Design review of a minibinder against a polymerase nucleotidyl transferase domain

The target is a polymerase nucleotidyl transferase domain-containing protein from Alphaproteobacteria, possibly one domain of the full protein. Its site combines exposed loops, acidic strand residues and a small hydrophobic patch.

Target sequence: MTKLDPSALHILPRHLKMVKELLQRHLPDAEVWAYGSRVTGKGHEASDLDLVVRNPENLRVEIPGVAALKEAFAESDLPIQVDVVEWARIPESFHHNIEKKYVVVQDVDGRDLLAS

Starting binder, 93 residues: MSIRKIIILKLIEIIESILKELYKFFKDYAKKNNIDFDEFLVDAMKSISYRAYRRYRRNGKGFSYSNEDVLKKITLFIRLWKLRRYLKRLLLQ

Co-folded model of the target and the binder:
């Protein structure tokens, strides 16, 4: 299980800002991790941004609003395709794959924030 | 790892390679034609409907966006992005 430093996420800062703004607006109470090629070093400019949405109060419980968030990404001026999955709805084997290398994009503890 | 998963991952790798080349082409094309590349990509990603495609062609005079070769490459780019997403979802099953 490896939580990577935010600098490991390969994305333009302007695009990451747009992502964080939409996440905060639609799912303020969710923990969100980035995984996949943009955090493993195998990504490129046309790679998806792979996000997993987690309910910090109960990882087995879905968070309402994910459909609206997906629509918001599609309606935005973000030139990256964002693929959103829900921790509560994916197989446990995929949880283990994500946990190998991930970056926290949004944390609800208030401490891990937001930084800039 | 199952044969099915191996094939899906291989297909994704091939798609990633093609998308990378199309991205380079579009970036160079936009730069050469003084087009905002981010706006170009956003419009391409939203222009999935037949209506948007027809409007793009109808407005083709005076702007390189009306180039049929570029429009075909945009179409391919969008289709490959959707296929990649579909294949990635098969890996979650």
């Amino acid at each position: 299980m490896t939580k990577l430093d935010p600098s490991a996420l390969h994305i333009l800062p302007r695009h990451l800002k747009m992502v964080k703004e939409l996440l905060q607006r639609h799912l303020p109470d969710a923990e969100v991790w980035a995984y996949g090629s943009r955090v493993t070093g195998k990504g490129h400019e046309a790679s998806d941004l792979d996000l997993v949405v987690r309910n910090p109060e109960n990882l087995r419980v879905e968070i309402p609003g994910v459909a609206a968030l997906k629509e918001a990404f599609a309606e935005s001026d973000l030139p990256i395709q964002v693929d959103v999955v829900e921790w509560a709805r994916i197989p446990e084997s995929f949880h283990h794959n994500i946990e190998k290398k991930y970056v926290v994009v949004q944390d609800v503890d208030g401490r891990d924030l937001l930084a800039s | 790892m199952s044969i099915r998963k191996i094939i899906i991952l291989k297909l994704i790798e091939i798609i990633e390679s093609i998308l990378k080349e199309l991205y380079k082409f579009f970036k160079d094309y936009a730069k050469k034609n003084n087009i905002d590349f981010d706006e170009f990509l956003v419009d391409a990603m939203k222009s999935i409907s037949y209506r948007a495609y027809r409007r793009y062609r109808r407005n083709g005079k005076g702007f390189s966006y009306s180039n049929e070769d570029v429009l075909k490459k945009i179409t391919l780019f969008i289709r490959l992005w959707k296929l990649r997403r579909y294949l990635k979802r098969l890996l979650l099953q």

Binder helix 1 lies against target H44 to A46, helix 2 follows the loop around target P79, and helix 3 reaches target D48, D50, Q81 and F94. All structures and outcomes here come from computation rather than measurement. Each variant is made from the running best, initially the starting design.

Variant 1. D38T+R85S+R89H replaces an aspartate that pairs with target R14 and contacts H15 and P79, an arginine grazing target Q81 to D83, and another near target K70. With these mutations, predicted binding gets far worse. No reliable pose emerges. Losing the salt bridge to target R14 is a plausible cause, though the mutations cannot be separated.

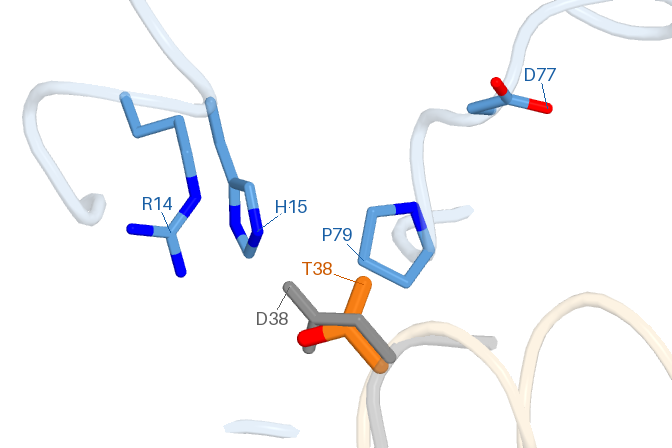
D38T overlaid on the earlier pose near target R14, H15 and P79, with the old side chain gray, the new one orange and target residues blue. The close-ups each come from a single predicted structure, whose polar contacts are dashed; the text follows the consensus of the predictions, so the two can differ.

Variant 2. K27D+M45F+R89Q changes the lysine paired with target E45, the methionine lying across target P79 to Q81, and the arginine near target K70. Assuming the binder acquires these, the complex is expected to be less stable. D27 and Q89 make no lasting contact, and F45 loses target I80. Putting an acid where a base complemented target E45 probably contributes.

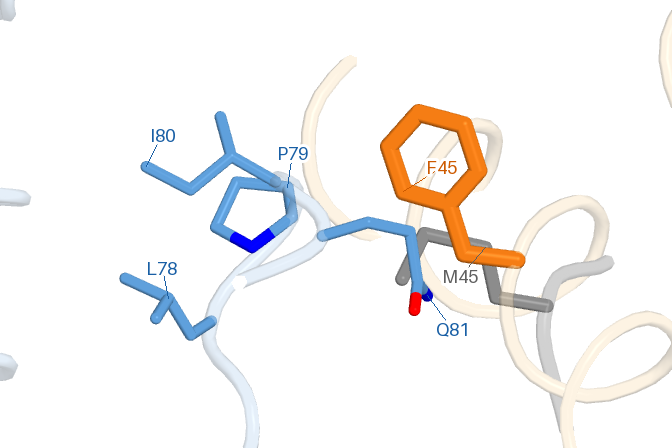
M45F beside target P79, I80 and Q81.

Variant 3. E16L+L92K alters the glutamate hydrogen-bonded to target H44 and the leucine resting against target F94. Set against the running best, its modelled binding is far inferior. The binder cannot be placed with confidence. Leucine's side chain cannot hydrogen-bond, and lysine brings charge to a hydrophobic patch, so either could be responsible.

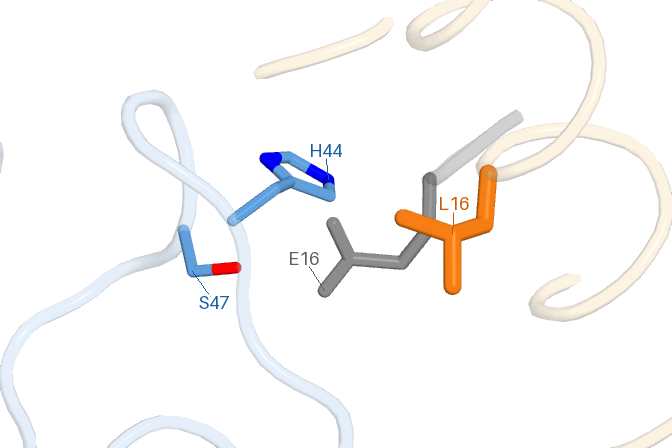
E16L beside target H44 and S47.

Variant 4. E16V+R84N+L92N revisits the contacts with target H44 and F94, and replaces an arginine that bonds to the backbone of target A46, touches S47 and pairs with D48. Binding drops sharply, per the model. There is no dependable pose to inspect, but asparagine probably lacks the reach and charge to stand in for R84.

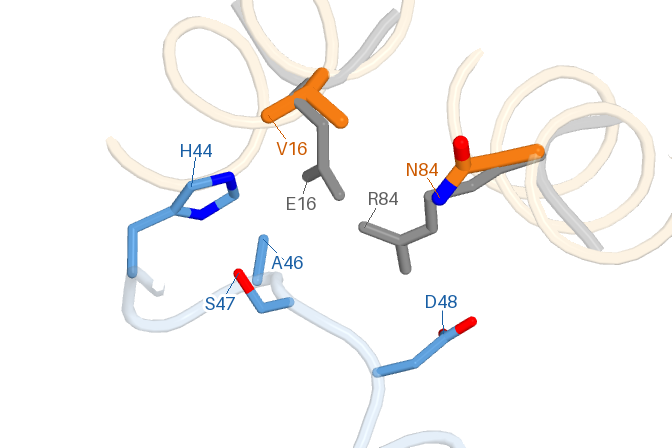
R84N+E16V overlaid on the earlier pose near target H44, A46, S47 and D48.

Variant 5. R57A+W81R+L92I changes a loop arginine with no stable partner, a tryptophan contacting target Q81 and the A46 backbone, and the leucine on target F94. Its predicted affinity comes out ahead, and it becomes the running best. R81 both hydrogen-bonds to and rests against target Q81, I92 touches target I90 as well as F94, and A57 stays unengaged. A flexible donor may suit the polar surface around target Q81, but no mutation is isolated.

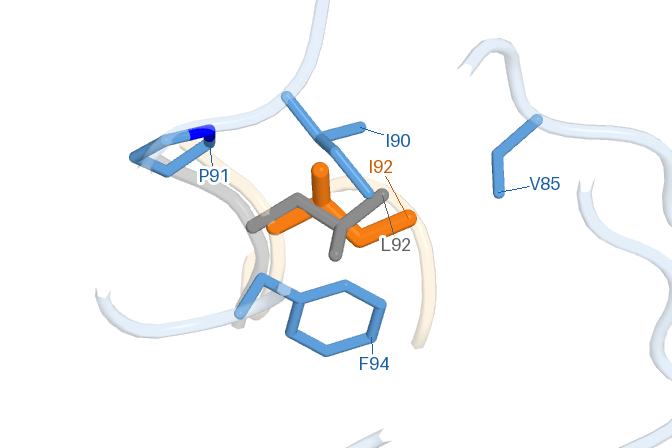
L92I beside target V85, I90, P91 and F94.

Variant 6. K27Q+K88Y+I92H replaces the lysine paired with target E45, the lysine bridging target D48 and D50, and the isoleucine on target I90 and F94. Here, predicted binding gets much worse. No trustworthy pose results. The likely costs are lost positive charge opposite the acids and a polar ring on the hydrophobic patch.

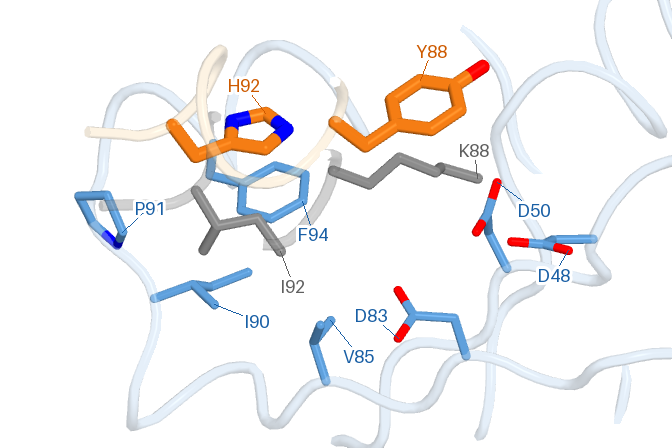
I92H+K88Y with target D48, D50, I90 and F94.

Variant 7. M45I+I92L shortens the side chain on target P79 to Q81 and restores leucine opposite target I90 and F94. With both in place, the complex is predicted to be about as stable as before, and the running best is unchanged. I45 only brushes target P79, while L92 reaches both I90 and F94. This suggests that methionine's wider contact is dispensable and that either aliphatic isomer serves at 92.

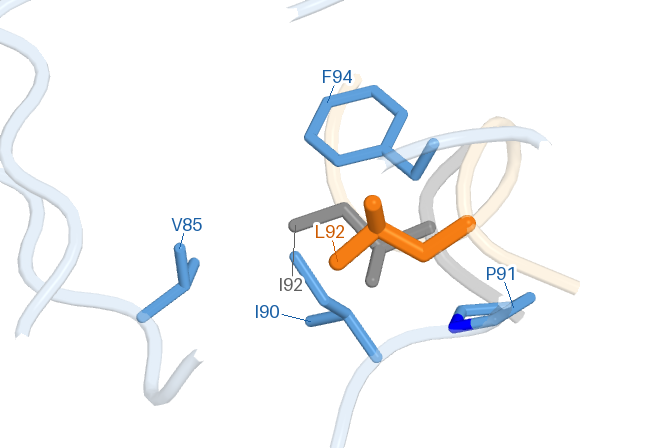
I92L beside target I90, P91 and F94.

Variant 8. E16T+K20Y+V42R changes the glutamate and lysine contacting target H44 and the valine against target D77 and P79. Compared with the running best, its computed binding is greatly inferior. Its placement is uncertain. Arginine might in principle pair with target D77, but it may be too bulky here, or the changes around target H44 may dominate.

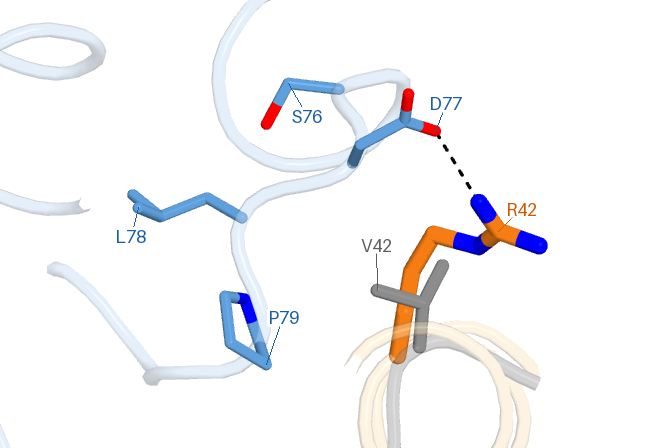
V42R beside target S76 to P79.

Variant 9. L41F+R81N+R84T alters the leucine on target P79, the arginine on target Q81 and the arginine spanning target A46 to D48. Modelled binding falls steeply. No convincing complex forms, possibly because short, neutral side chains cannot reach the groups that the arginines engage.

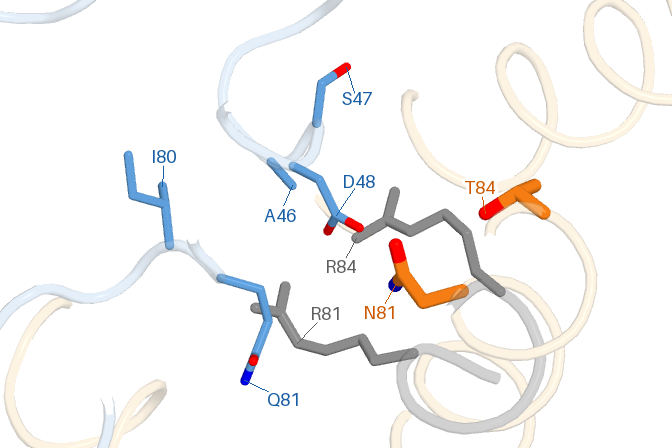
R84T+R81N with target A46, S47, D48 and Q81.

Variant 10. K20L+R84Y+I92W replaces the lysine on target H44, the arginine at target A46 to D48 and the isoleucine on target I90 and F94. Its predicted affinity comes out far behind. L20 still touches target H44, although binder E16 loses its hydrogen bond there. Y84 leans on target D48 without the salt bridge or backbone bond, and W92 keeps only target F94. Aromatic bulk appears to be a poor substitute for the lost interactions.

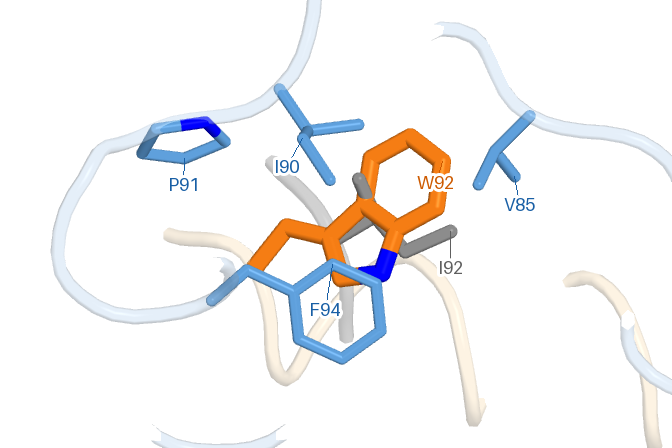
I92W beside target V85, I90, P91 and F94.

Variant 11. L41V+V42I+R85S reshapes the side chains covering target D77 and P79, and removes an arginine that now pairs with target D83 and bonds to the V82 backbone. When it comes to this set, predicted binding gets worse. V41 and I42 keep the same partners, S85 hydrogen-bonds to target Q81, and binder F77 gains contact with target A46. The lost salt bridge or a subtly poorer fit around target P79 could matter; the contacts do not settle which.

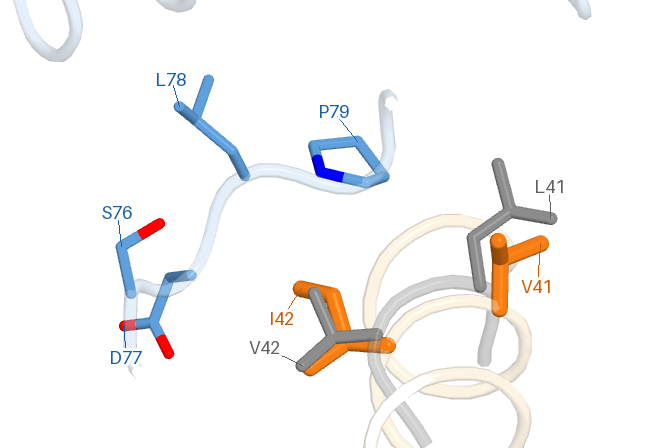
V42I+L41V beside target D77, L78 and P79.

Variant 12. M45I+L83I+R85E changes the methionine on target P79 to Q81, a leucine without lasting target contact, and the arginine paired with target D83. Once the binder acquires these, the complex is predicted to be more stable, making this the running best. I45 skims target P79, I83 stays unengaged, and E85 sits near the like-charged target D83, none of which explains the gain. Elsewhere, binder R81 gains a hydrogen bond to the target P79 backbone and R84 to target Q81, while E16 nears target D48. Better seating of the arginines may outweigh the repulsions, and the R85 salt bridge is evidently not essential.

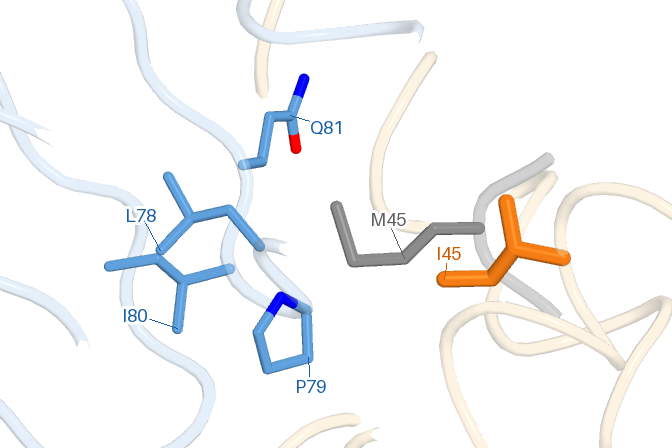
M45I beside target P79, I80 and Q81.

Variant 13. D38E+R81M+R84Y lengthens the acid at target R14 and H15, and replaces the arginines engaging target Q81, D48 and the P79 and A46 backbones. Against the running best, its predicted binding proves far inferior. The pose is unresolved. Methionine and tyrosine cannot reproduce arginine's charged hydrogen bonding, a likely cause that obscures any effect of D38E.

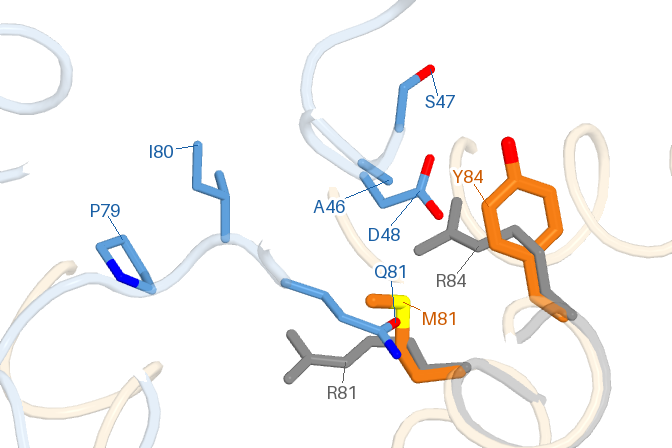
R84Y+R81M overlaid on the earlier pose near target A46, D48, P79 and Q81.

Variant 14. E16D+K27E shortens the acid bonded to target H44 and reverses the charge paired with target E45. Binding drops, according to the model. D16 keeps the hydrogen bond and rests against target H44, and binder R81 adds a backbone hydrogen bond with target Q81, but E27 has no steady partner. As in variant 2, the lost pairing with target E45 is the likeliest cost.

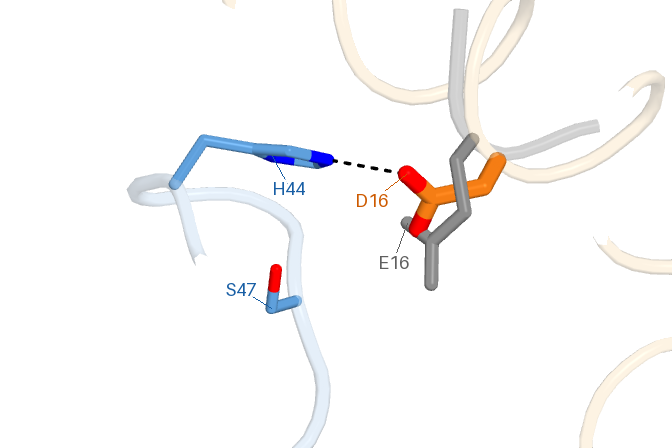
E16D beside target H44 and S47.

Variant 15. Y23F+S64D removes the hydroxyl from the ring lying on target E45 and A46, and changes a loop serine with no stable target contact. Its computed affinity comes out ahead, so it becomes the running best. F23 keeps the same partners and D64 gains none. The hydroxyl seems unnecessary, but the contacts do not explain the improvement.

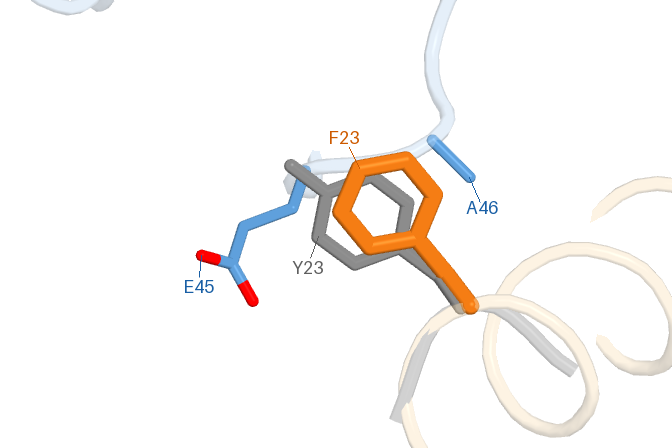
Y23F beside target E45 and A46.

Variant 16. K20H+F77Y+R84Q changes the lysine on target H44, a phenylalanine grazing target A46, and the arginine linking target A46 to D48 with Q81. For this combination, predicted binding gets far worse. H20 stays on target H44, Y77 brushes H44 and A46, and Q84 scarcely reaches D48. The binder shifts: its E13 pairs with target K42, and E16 trades target H44 for S47. The movement is consistent with R84 acting as an anchor.

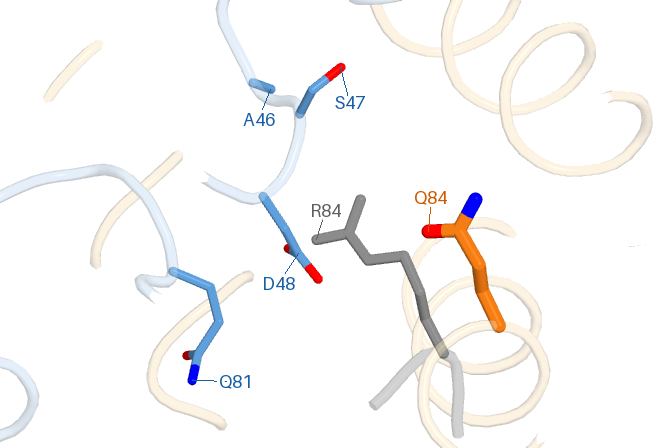
R84Q beside target A46, S47, D48 and Q81.

Variant 17. E16K+R81L+R84W replaces the glutamate on target H44 and the arginines engaging target P79, Q81 and A46 to D48. Given these mutations, the complex is expected to be much less stable. No credible pose is found. Hydrophobic side chains probably cannot satisfy the carbonyls and carboxylate that the arginines meet, and the charge reversal at 16 may add to the loss.

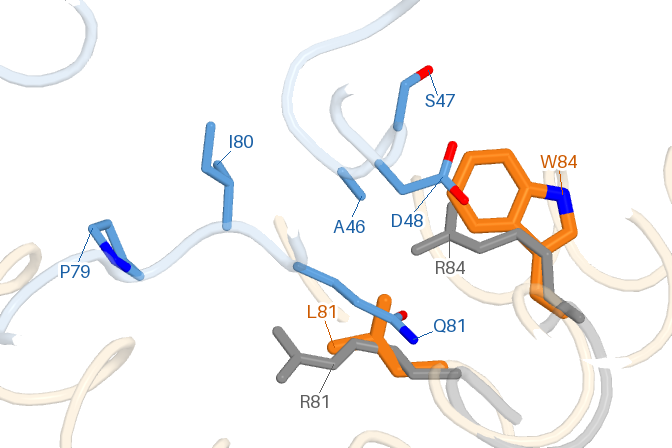
R84W+R81L overlaid on the earlier pose near target A46, D48, P79 and Q81.

The overall best is variant 15, which carries Y23F+M45I+R57A+S64D+W81R+L83I+R85E+L92I. Its interface is modelled with confidence, and its predicted binding is far better than the starting design's.

Final sequence: MSIRKIIILKLIEIIESILKELFKFFKDYAKKNNIDFDEFLVDAIKSISYRAYRRYARNGKGFDYSNEDVLKKITLFIRLRKIREYLKRLLIQ

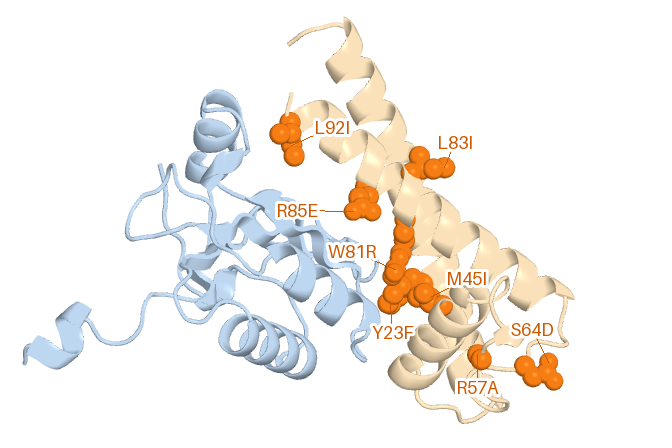
The whole final complex, with the target pale blue, the binder pale orange and side chains that differ from the start as orange spheres.

The predictions favor long, positive side chains facing the target's acids and exposed backbone. Binder R84 has the strongest case: it engages target A46, S47, D48 and Q81, and every variant replacing it fares far worse, though always alongside other mutations. The favored design also has R81 at target P79 and Q81, K88 at target D48 and D50, and K27 at target E45. Binder K46 and R89 pair with target D77 and D83 respectively, although neither is tested alone. Positive charge is not needed everywhere, since position 85 accepts glutamate.

The predictions also favor acids at binder 16, for target H44, and at 38, for target R14 and H15. Moderately sized hydrophobic residues complete the interface: F23 on target E45 and A46, L41 and V42 around target P79, and isoleucine or leucine at 92 on target I90 and F94. Position 45 needs little contact. On the evidence of these combined mutations, the changes to avoid are neutral replacements for binder R81, R84 or K88, an acid at 27, loss of the acid at 16 or 38, and polar or very bulky residues at 92.